# Tuning a nanobody against a HigB family toxin from Truepera

## How the starting design sits

The starting design is a 125-residue nanobody that lays all three CDR loops across one face of its target, a type II toxin-antitoxin system HigB family toxin from Truepera. Every structure and binding outcome here is a computed prediction, with no experimental measurement behind it.

Target sequence: MNVVAPRTLRAFWEKHPHAETPLRDWLKLMQGSSFTNFSKLREVFPSADYVAAQELSIFNIGGNKYRLVTFIRYTSQTVFIKRVMTHAEYTRWNAQRRP

Starting nanobody: QVQLVESGGGSVQAGGSLRLSCAASGSDGRLFAMGWFRQAPGKEREGVAALEVFGGPPYYADSVKGRFTVSLDNAKNTVYLQMNSLKPEDTALYYCAARDVDTGGALDPENYDYWGQGTQVTVSA

Structure prediction before any mutation:
Amino acid sequence: MNVVAPRTLRAFWEKHPHAETPLRDWLKLMQGSSFTNFSKLREVFPSADYVAAQELSIFNIGGNKYRLVTFIRYTSQTVFIKRVMTHAEYTRWNAQRRP
Amino acid sequence: QVQLVESGGGSVQAGGSLRLSCAASGSDGRLFAMGWFRQAPGKEREGVAALEVFGGPPYYADSVKGRFTVSLDNAKNTVYLQMNSLKPEDTALYYCAARDVDTGGALDPENYDYWGQGTQVTVSA
């Protein structure tokens, strides 16, 4: 799939050096894959969550340490990286997320 | 190509109210955030208010907290700025801005990729 805005990954791991390897591994796997829908994506990323109200696909990175928030347009095979967070940041953000 | 169209600017007396609107079109990847910035003559552009499209608390400059309210209609990709208790110091050219990723501080103009043409707000004493 085509991954847009990978600069967000670099900005995050510059502050969180232990995130670099798992984020690079995620990026490589995503770029080398082609998914037609979220169900097929979950066969490769079984811990991924889908937020239907915002159409977000959320990945666990580095075990449970980090969250990667994306928007995926399957028709164009494109993944838009929106934000990378620590688990604590994600918990606060998700509690305040619009329903 | 993302286009931003502002409306609702004008002239009011101090203590008055205005509501700005900004509609976004042409986003292929769904926007991350939208916000309002302003620039008075001879001053640098400063952040006023911003919202993340997917949720979270609004961001406000200290100078507008309690007077201005930012809101977002996701169905229309439209951000609003309700400006109450306006002061002469609020006189500026108001810009709508948008970004498609989280690149840093929500009220820093350098973190926004798309800009409107601006709408003038003038507050007379």

Numbering runs sequentially along each chain, so it differs from Kabat or IMGT positions.

The center of the site is a target strand carrying Lys82 and Arg83. The binder's backbone hydrogen-bonds to Lys82 at Gly29, Arg30, Asp100 and Asp102, while its Phe32 lies against both strand residues. Salt bridges join the binder's Asp28 to the target's Arg73, and its Glu52 and Asp102 to Arg83. In CDR2, Phe54 rests on the target's Gln54, Leu56 and Lys82, and Glu52 and Pro57 reach the target helix bearing Trp93 and Gln96.

Each step modifies the current lead, meaning the best design so far, and is judged against it. Replacements are always in the binder.

## CDR1 and the central strand

Step 1 replaces Arg30 with Leu in CDR1, and the variant shows reduced predicted binding. Arginine lies against the target's Phe71 and hydrogen-bonds to the backbone of its Gln54, besides making the main-chain bond to Lys82. Leucine is shorter and has no polar tip, but the variant yields no reliable pose, so the actual cause is unclear. Arg30 stays.

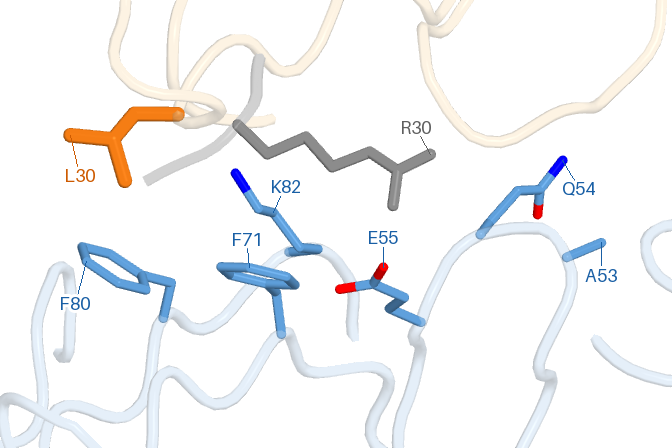
Arg30 to Leu near the target's Gln54, Phe71 and Lys82, with the old side chain in gray, the new one in orange and target residues in blue. Dashes in these pictures mark polar contacts in a single prediction; the text follows the consensus of the predictions, so the two can differ.

Once Arg30 to Val and Asp102 to Pro are introduced in step 2, the nanobody becomes a weaker binder in the model. In CDR3, Asp102 pairs backbone to backbone with the target's Lys82 and forms a salt bridge with Arg83. Proline has neither a charge nor a backbone NH, and valine lacks arginine's reach. With no trustworthy pose and two simultaneous changes, neither can be singled out. Both are dropped.

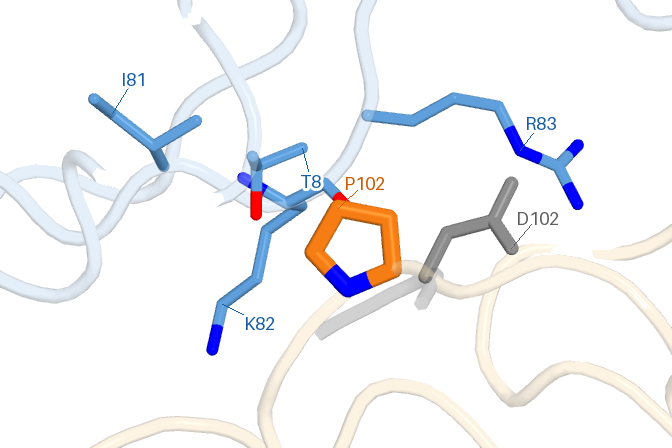
Asp102 to Pro, overlaid on the earlier design's pose, beside the target's Ile81, Lys82 and Arg83.

With Phe32 to Trp and Phe54 to Tyr in step 3, predicted affinity increases. Trp32 keeps phenylalanine's contacts with the target's Lys82 and Arg83, and its larger ring also reaches Trp93. Tyr54 still rests on the target's Gln54 and Leu56, gives up packing against Lys82, and gains a backbone hydrogen bond to Gln54. The salt bridge from the binder's Glu52 to Arg83 disappears.

Broader aromatic coverage may outweigh that loss, though the credit cannot be divided between the replacements. The pair goes forward as the current lead.

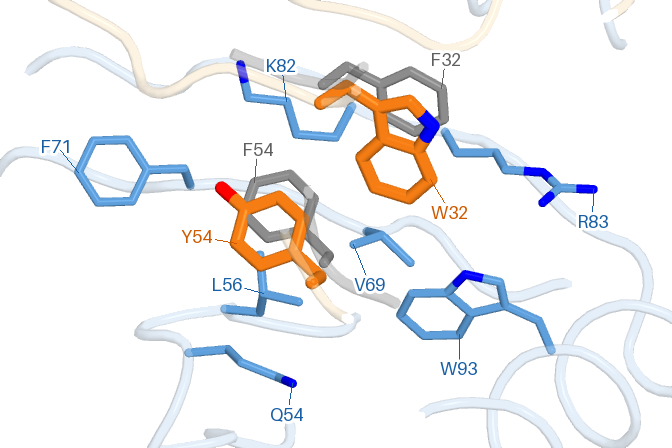
Phe32 to Trp and Phe54 to Tyr among the target's Gln54, Leu56, Lys82, Arg83 and Trp93.

## CDR2 and the Trp93 helix

Step 4 is Glu52 to Ile, and the computed call is weaker binding than the current lead. Glutamate hydrogen-bonds to the target's Trp93, whereas isoleucine finds no consistent partner. The binder's Arg30 also loses its bond to the target's Gln54 backbone. A spot between an indole NH and the positive Arg83 plausibly suits a carboxylate better than a hydrocarbon, and Glu52 is kept.

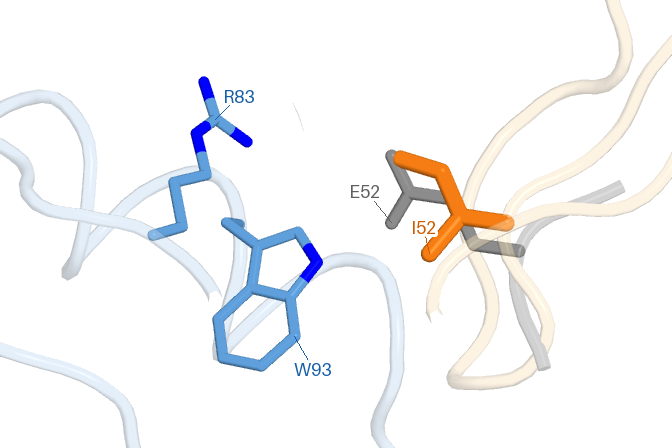
Glu52 to Ile beside the target's Arg83 and Trp93.

The Gly56 to Asp variant of step 5 shows reduced binding in the prediction. In the current lead, glycine only grazes the target's Gln96, Arg97 and Arg98. Aspartate merely brushes Trp93 and Gln96, forming no salt bridge with those arginines. Meanwhile, the binder's Glu52 loses its bond to Trp93 and its Pro57 comes off Gln96. Adding a side chain may disturb a loop shape that depends on glycine, which stays.

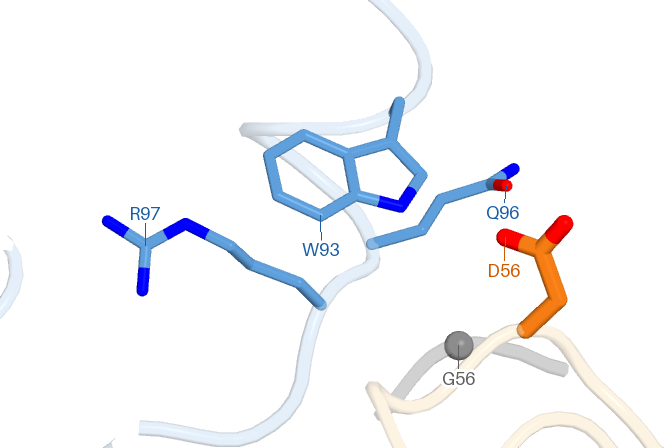
Gly56 to Asp near the target's Trp93, Gln96 and Arg97.

Once Tyr54 to Lys is introduced in step 6, the nanobody is predicted to be a much weaker binder. Tyrosine lies on the target's Gln54 and Leu56, and the lysine variant cannot be placed with confidence. Exchanging a broad ring for a flexible, positive chain near the target's Lys82 probably costs packing and may add repulsion. The lead is unchanged.

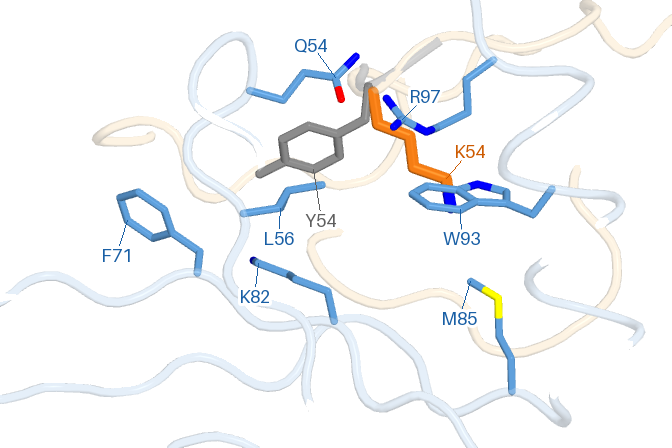
Tyr54 to Lys, overlaid on the earlier design's pose, with the target's Gln54, Leu56, Lys82 and Trp93.

With Glu52 to Gln and Val101 to Leu in step 7, affinity is expected to fall sharply. Glutamine removes the charge from the residue that bonds to the target's Trp93. Leucine enlarges a CDR3 side chain that only skims the target's Ala5, Ile81 and Lys82. No dependable pose emerges, and either replacement or both could be responsible. Neither is kept.

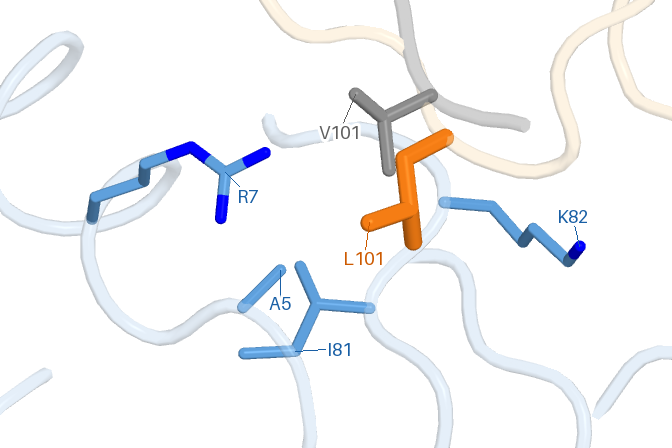
Val101 to Leu near the target's Ala5, Arg7, Ile81 and Lys82.

## The loops surrounding Lys82

Step 8, Arg30 to Ile, comes out weaker than the current lead in predicted binding. In this lead, arginine has its earlier contacts plus a salt bridge to the target's Glu55. Isoleucine cannot supply that charge, and its variant has no settled pose. As with leucine, an ordinary aliphatic chain seems not to compensate for what is removed, so Arg30 remains.

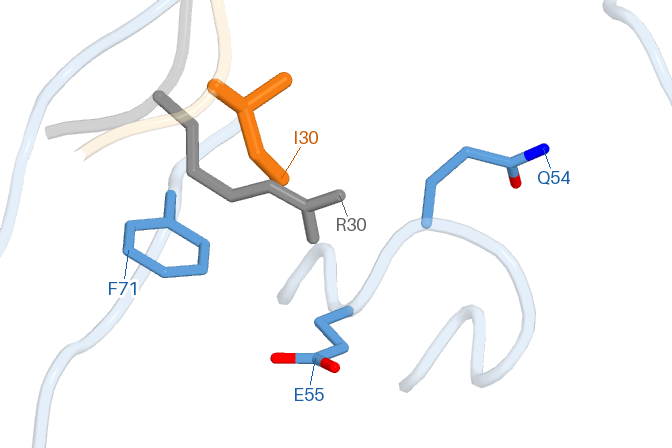
Arg30 to Ile beside the target's Gln54, Glu55 and Phe71.

The Val101 to Ile variant in step 9 shows reduced modelled binding. Isoleucine sits against the target's Ala5 more fully than valine does, and the binder's Tyr54 gains a backbone bond to Arg98. However, Glu52 and Pro57 in CDR2 lose their contacts with the target's Trp93 and Gln96. The extra bulk may shift the whole nanobody, buying a small local gain at a cost elsewhere. It is not carried forward.

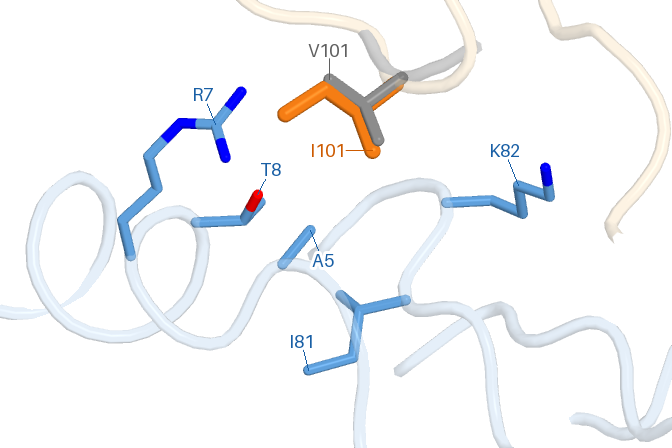
Val101 to Ile among the target's Ala5, Arg7, Thr8 and Lys82.

Once Pro57 to Met is introduced in step 10, the nanobody is predicted to bind about as tightly as before. Proline rests against the target's Gln96, while methionine holds no lasting contact. That bit of packing at the edge of CDR2 apparently contributes little. With nothing gained, proline stays.

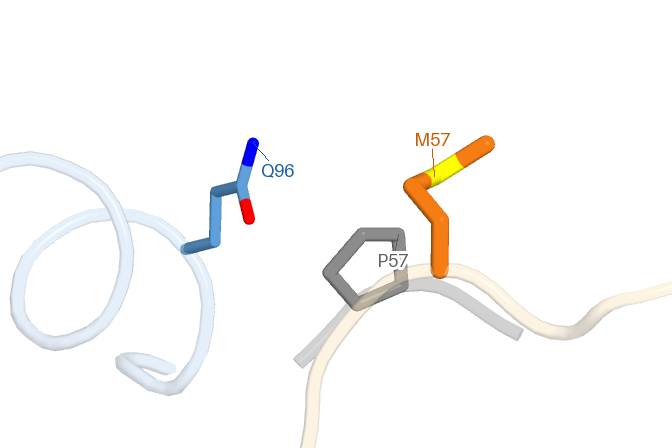
Pro57 to Met next to the target's Gln96.

With Tyr54 to Gln in step 11, computed affinity drops steeply. Glutamine can hydrogen-bond but has no ring to lay on the target's Gln54 and Leu56, and the variant lacks a credible pose. Because this side chain is neutral, lysine's charge is unlikely to be the whole explanation for step 6. Loss of the ring is common to both, and tyrosine is retained.

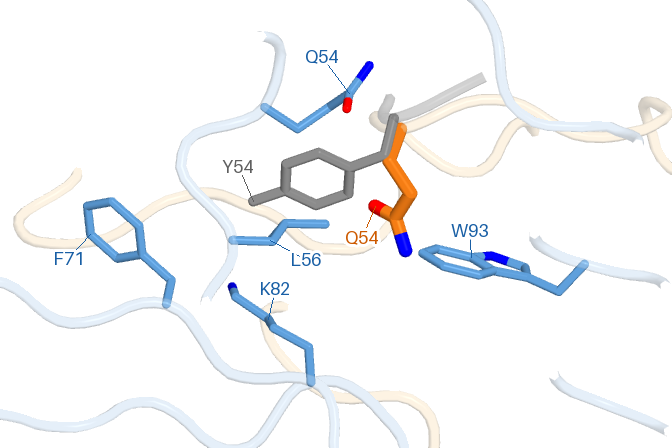
Tyr54 to Gln in the binder, near the target's Gln54, Leu56 and Phe71.

Step 12 is Asp102 to Tyr, and the predicted binding is greatly improved over the current lead. Tyrosine preserves the backbone pairing with the target's Lys82 and still lies against Arg83, although aspartate's salt bridge is gone. No new partner appears, so the contacts alone do not explain the size of the gain. Possibly the ring covers arginine better, with some cation-pi attraction, and is cheaper to strip of water than a carboxylate. This variant becomes the current lead.

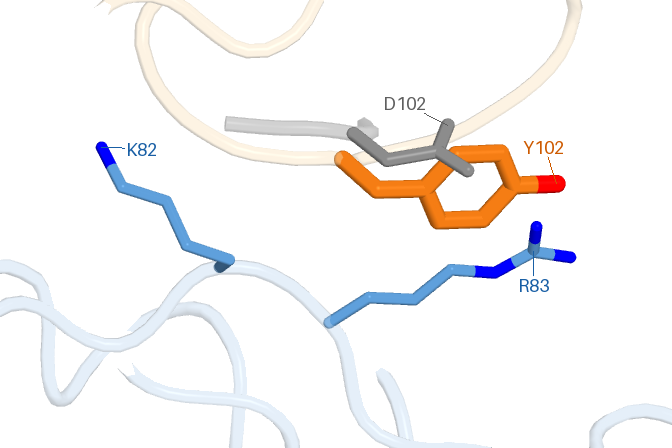
Asp102 to Tyr beside the target's Lys82 and Arg83.

## The surface around Phe71 and Gln54

The step 13 variant, Gly29 to Leu with Arg30 to Lys, shows reduced predicted binding. Lysine keeps the salt bridge to the target's Glu55, the contact with Phe71 and the backbone bond to Lys82, but loses the bond to Gln54. Leu29 has no stable contact where glycine bonded to Lys82, and the binder's Asp28 loses its backbone bond to Arg73. This suggests a distorted CDR1, though the two effects cannot be separated. Both replacements are discarded.

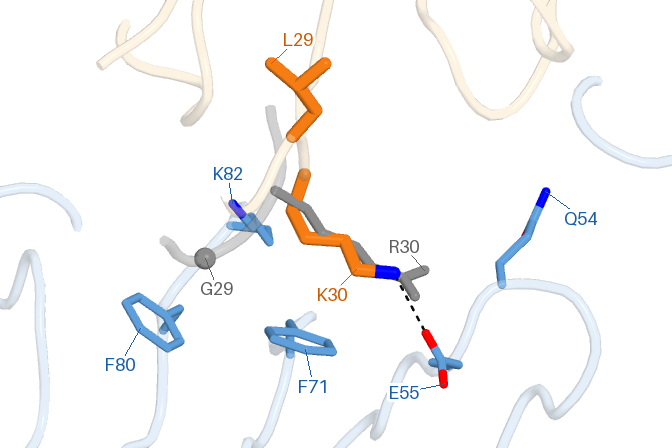
Gly29 to Leu and Arg30 to Lys near the target's Gln54, Glu55, Phe71 and Lys82.

Once Arg30 to Pro is introduced in step 14, the nanobody becomes a tighter binder in the model. Proline abandons the target's Gln54 and Glu55, but keeps the Phe71 contact and the backbone bond to Lys82, and now nestles against Lys82 too. The binder's Gly29 loses its own bond to that lysine.

Arginine's polar contacts therefore look dispensable. Since leucine and isoleucine do worse than arginine, hydrophobicity alone is an unlikely explanation, and proline's compact ring may instead hold CDR1 in a suitable shape. Pro30 joins the current lead.

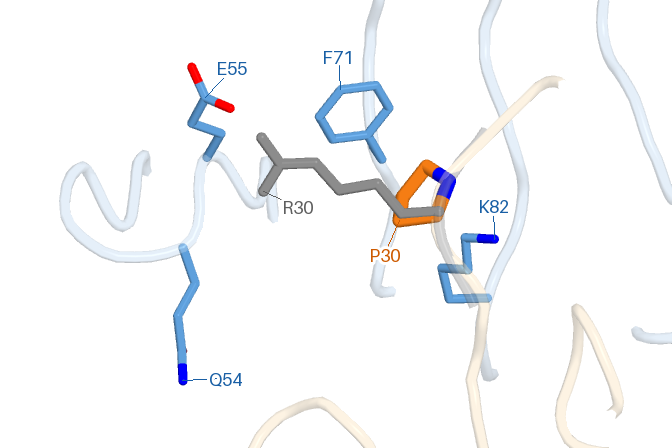
Arg30 to Pro with the target's Gln54, Glu55, Phe71 and Lys82.

With Tyr54 to His in step 15, predicted affinity falls a long way. Histidine still touches the target's Gln54 but loses the backbone bond to it and leaves Leu56. Instead, it packs and hydrogen-bonds with Trp93 and makes a backbone bond to Arg98. Elsewhere, the binder's Pro30 stops packing against Lys82, Val101 leaves Ala5, and Asp113 loses a salt bridge to Arg7. A smaller, more polar ring seems to seat the nanobody differently, so aromaticity alone appears insufficient. Tyr54 stays.

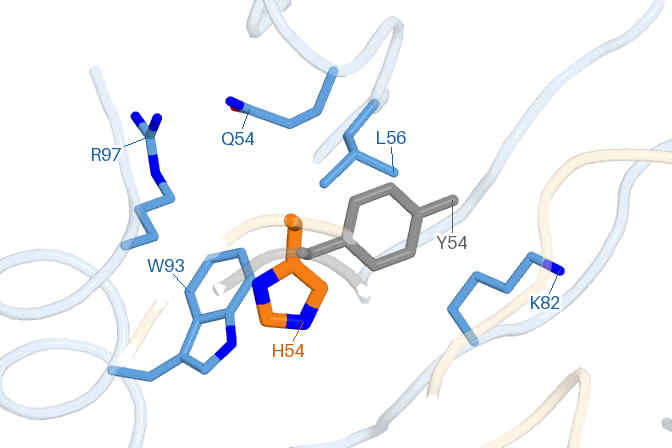
Tyr54 to His among the target's Gln54, Leu56, Lys82 and Trp93.

Step 16, Pro30 to Val, is computed to bind far more weakly than the current lead. Valine retains the contact with the target's Phe71 and the backbone bond to Lys82, but not the packing against Lys82. The binder's Asp28 loses its salt bridge to Arg73 and its contact with Phe80. In CDR2, Tyr54 trades its backbone bond to the target's Gln54 for one to Arg98, and Gly56 gains one to Gln96.

Valine is close to proline in size, so this result supports a role for backbone restraint. Proline is kept.

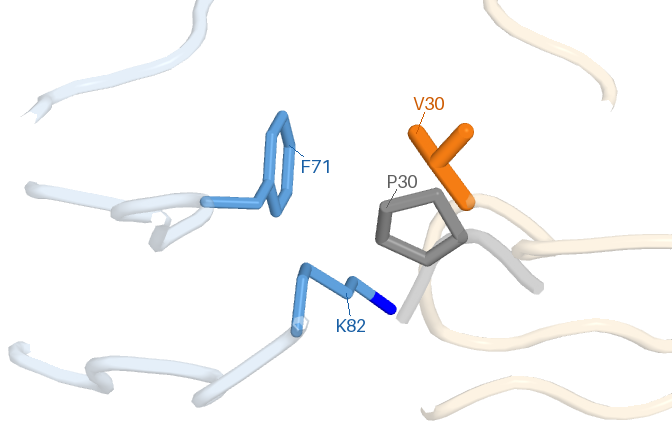
Pro30 to Val beside the target's Phe71 and Lys82.

## The helices carrying Arg7 and Trp93

The Asp113 to Glu variant in step 17 shows essentially unchanged predicted binding. Either acid forms a salt bridge from CDR3 to the target's Arg7, although with glutamate the binder's Val101 slips off Ala5. The pairing seems to tolerate the extra length, and the lead keeps aspartate.

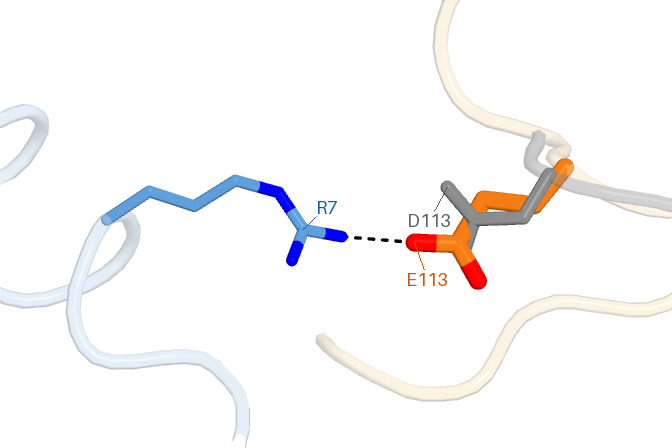
Asp113 to Glu opposite the target's Arg7.

Once Tyr54 to Asp is introduced in step 18, the nanobody is expected to bind much more weakly. Aspartate leaves the target's Gln54 and Leu56 to touch and hydrogen-bond with Trp93. The binder's Trp32 and Glu52 both lose their contacts with Trp93, and Val101 loses Ala5. As with histidine, the new bond appears a poor exchange for a large ring on Leu56. The replacement is dropped.

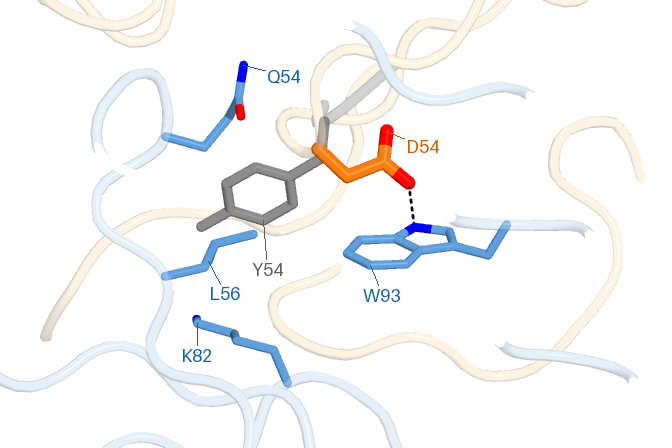
Tyr54 to Asp near the target's Gln54, Leu56, Lys82 and Trp93.

With Val101 to Asp in step 19, predicted affinity increases. Valine simply rests against the target's Ala5 and Thr8. Aspartate keeps the Ala5 contact, adds packing against Lys82, hydrogen-bonds to Thr8 and forms a salt bridge with Arg7. The binder's Thr103 settles against Arg7 and Ala11, and Glu52 regains its salt bridge to Arg83. A short acid seems to match this polar, positive corner better than the hydrophobic options do, and it is carried forward.

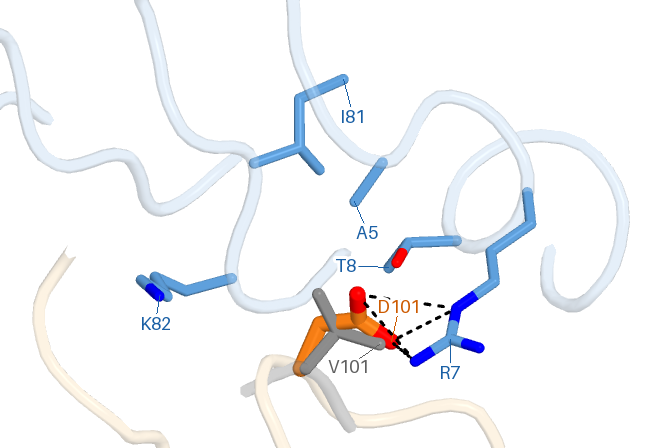
Val101 to Asp among the target's Ala5, Arg7, Thr8 and Lys82.

## The assembled interface

The best design overall combines Arg30 to Pro, Phe32 to Trp, Phe54 to Tyr, Val101 to Asp and Asp102 to Tyr. It is predicted to bind far better than the start, with a confidently modelled interface.

Final nanobody: QVQLVESGGGSVQAGGSLRLSCAASGSDGPLWAMGWFRQAPGKEREGVAALEVYGGPPYYADSVKGRFTVSLDNAKNTVYLQMNSLKPEDTALYYCAARDDYTGGALDPENYDYWGQGTQVTVSA

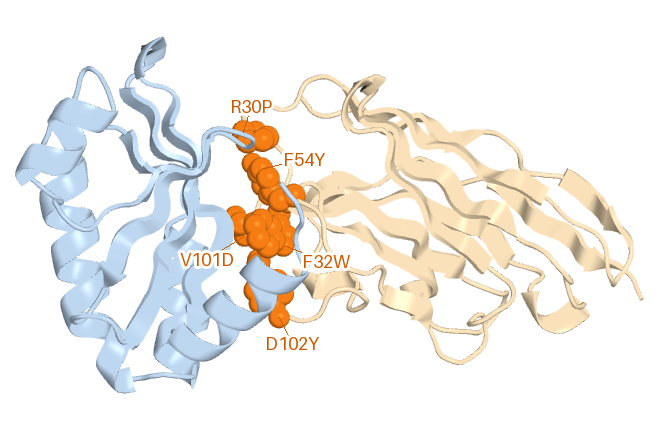
The whole final complex, with the target in pale blue, the binder in pale orange and side chains that differ from the start as orange spheres.

## What this target wants from a binder

The predictions favor a binder anchored on the target's Lys82 by backbone hydrogen bonds from positions 30, 100 and 102. Around that anchor, they prefer proline at 30 against Phe71 and tyrosine at 102 against Arg83. They also favor tryptophan at 32, spanning Lys82, Arg83 and Trp93, and tyrosine at 54, covering the target's Gln54 and Leu56, though the gain from those two is only seen as a pair.

Acids are favored in particular places: the binder's Asp101 by Arg7 and Thr8, and its Glu52 by Arg83 and Trp93. Asp28 pairs with the target's Arg73 but is never varied, and either acid serves at 113. A nearby arginine does not guarantee that an acid is best, as positions 56 and 102 show. Position 57 appears forgiving.

The predictions argue against leucine, isoleucine or valine at 30, isoleucine at 52 or 101, and lysine, glutamine, histidine or aspartate at 54. They also counsel caution with the glycines at 29 and 56, and with any new contact that comes at the expense of established ones elsewhere in the interface.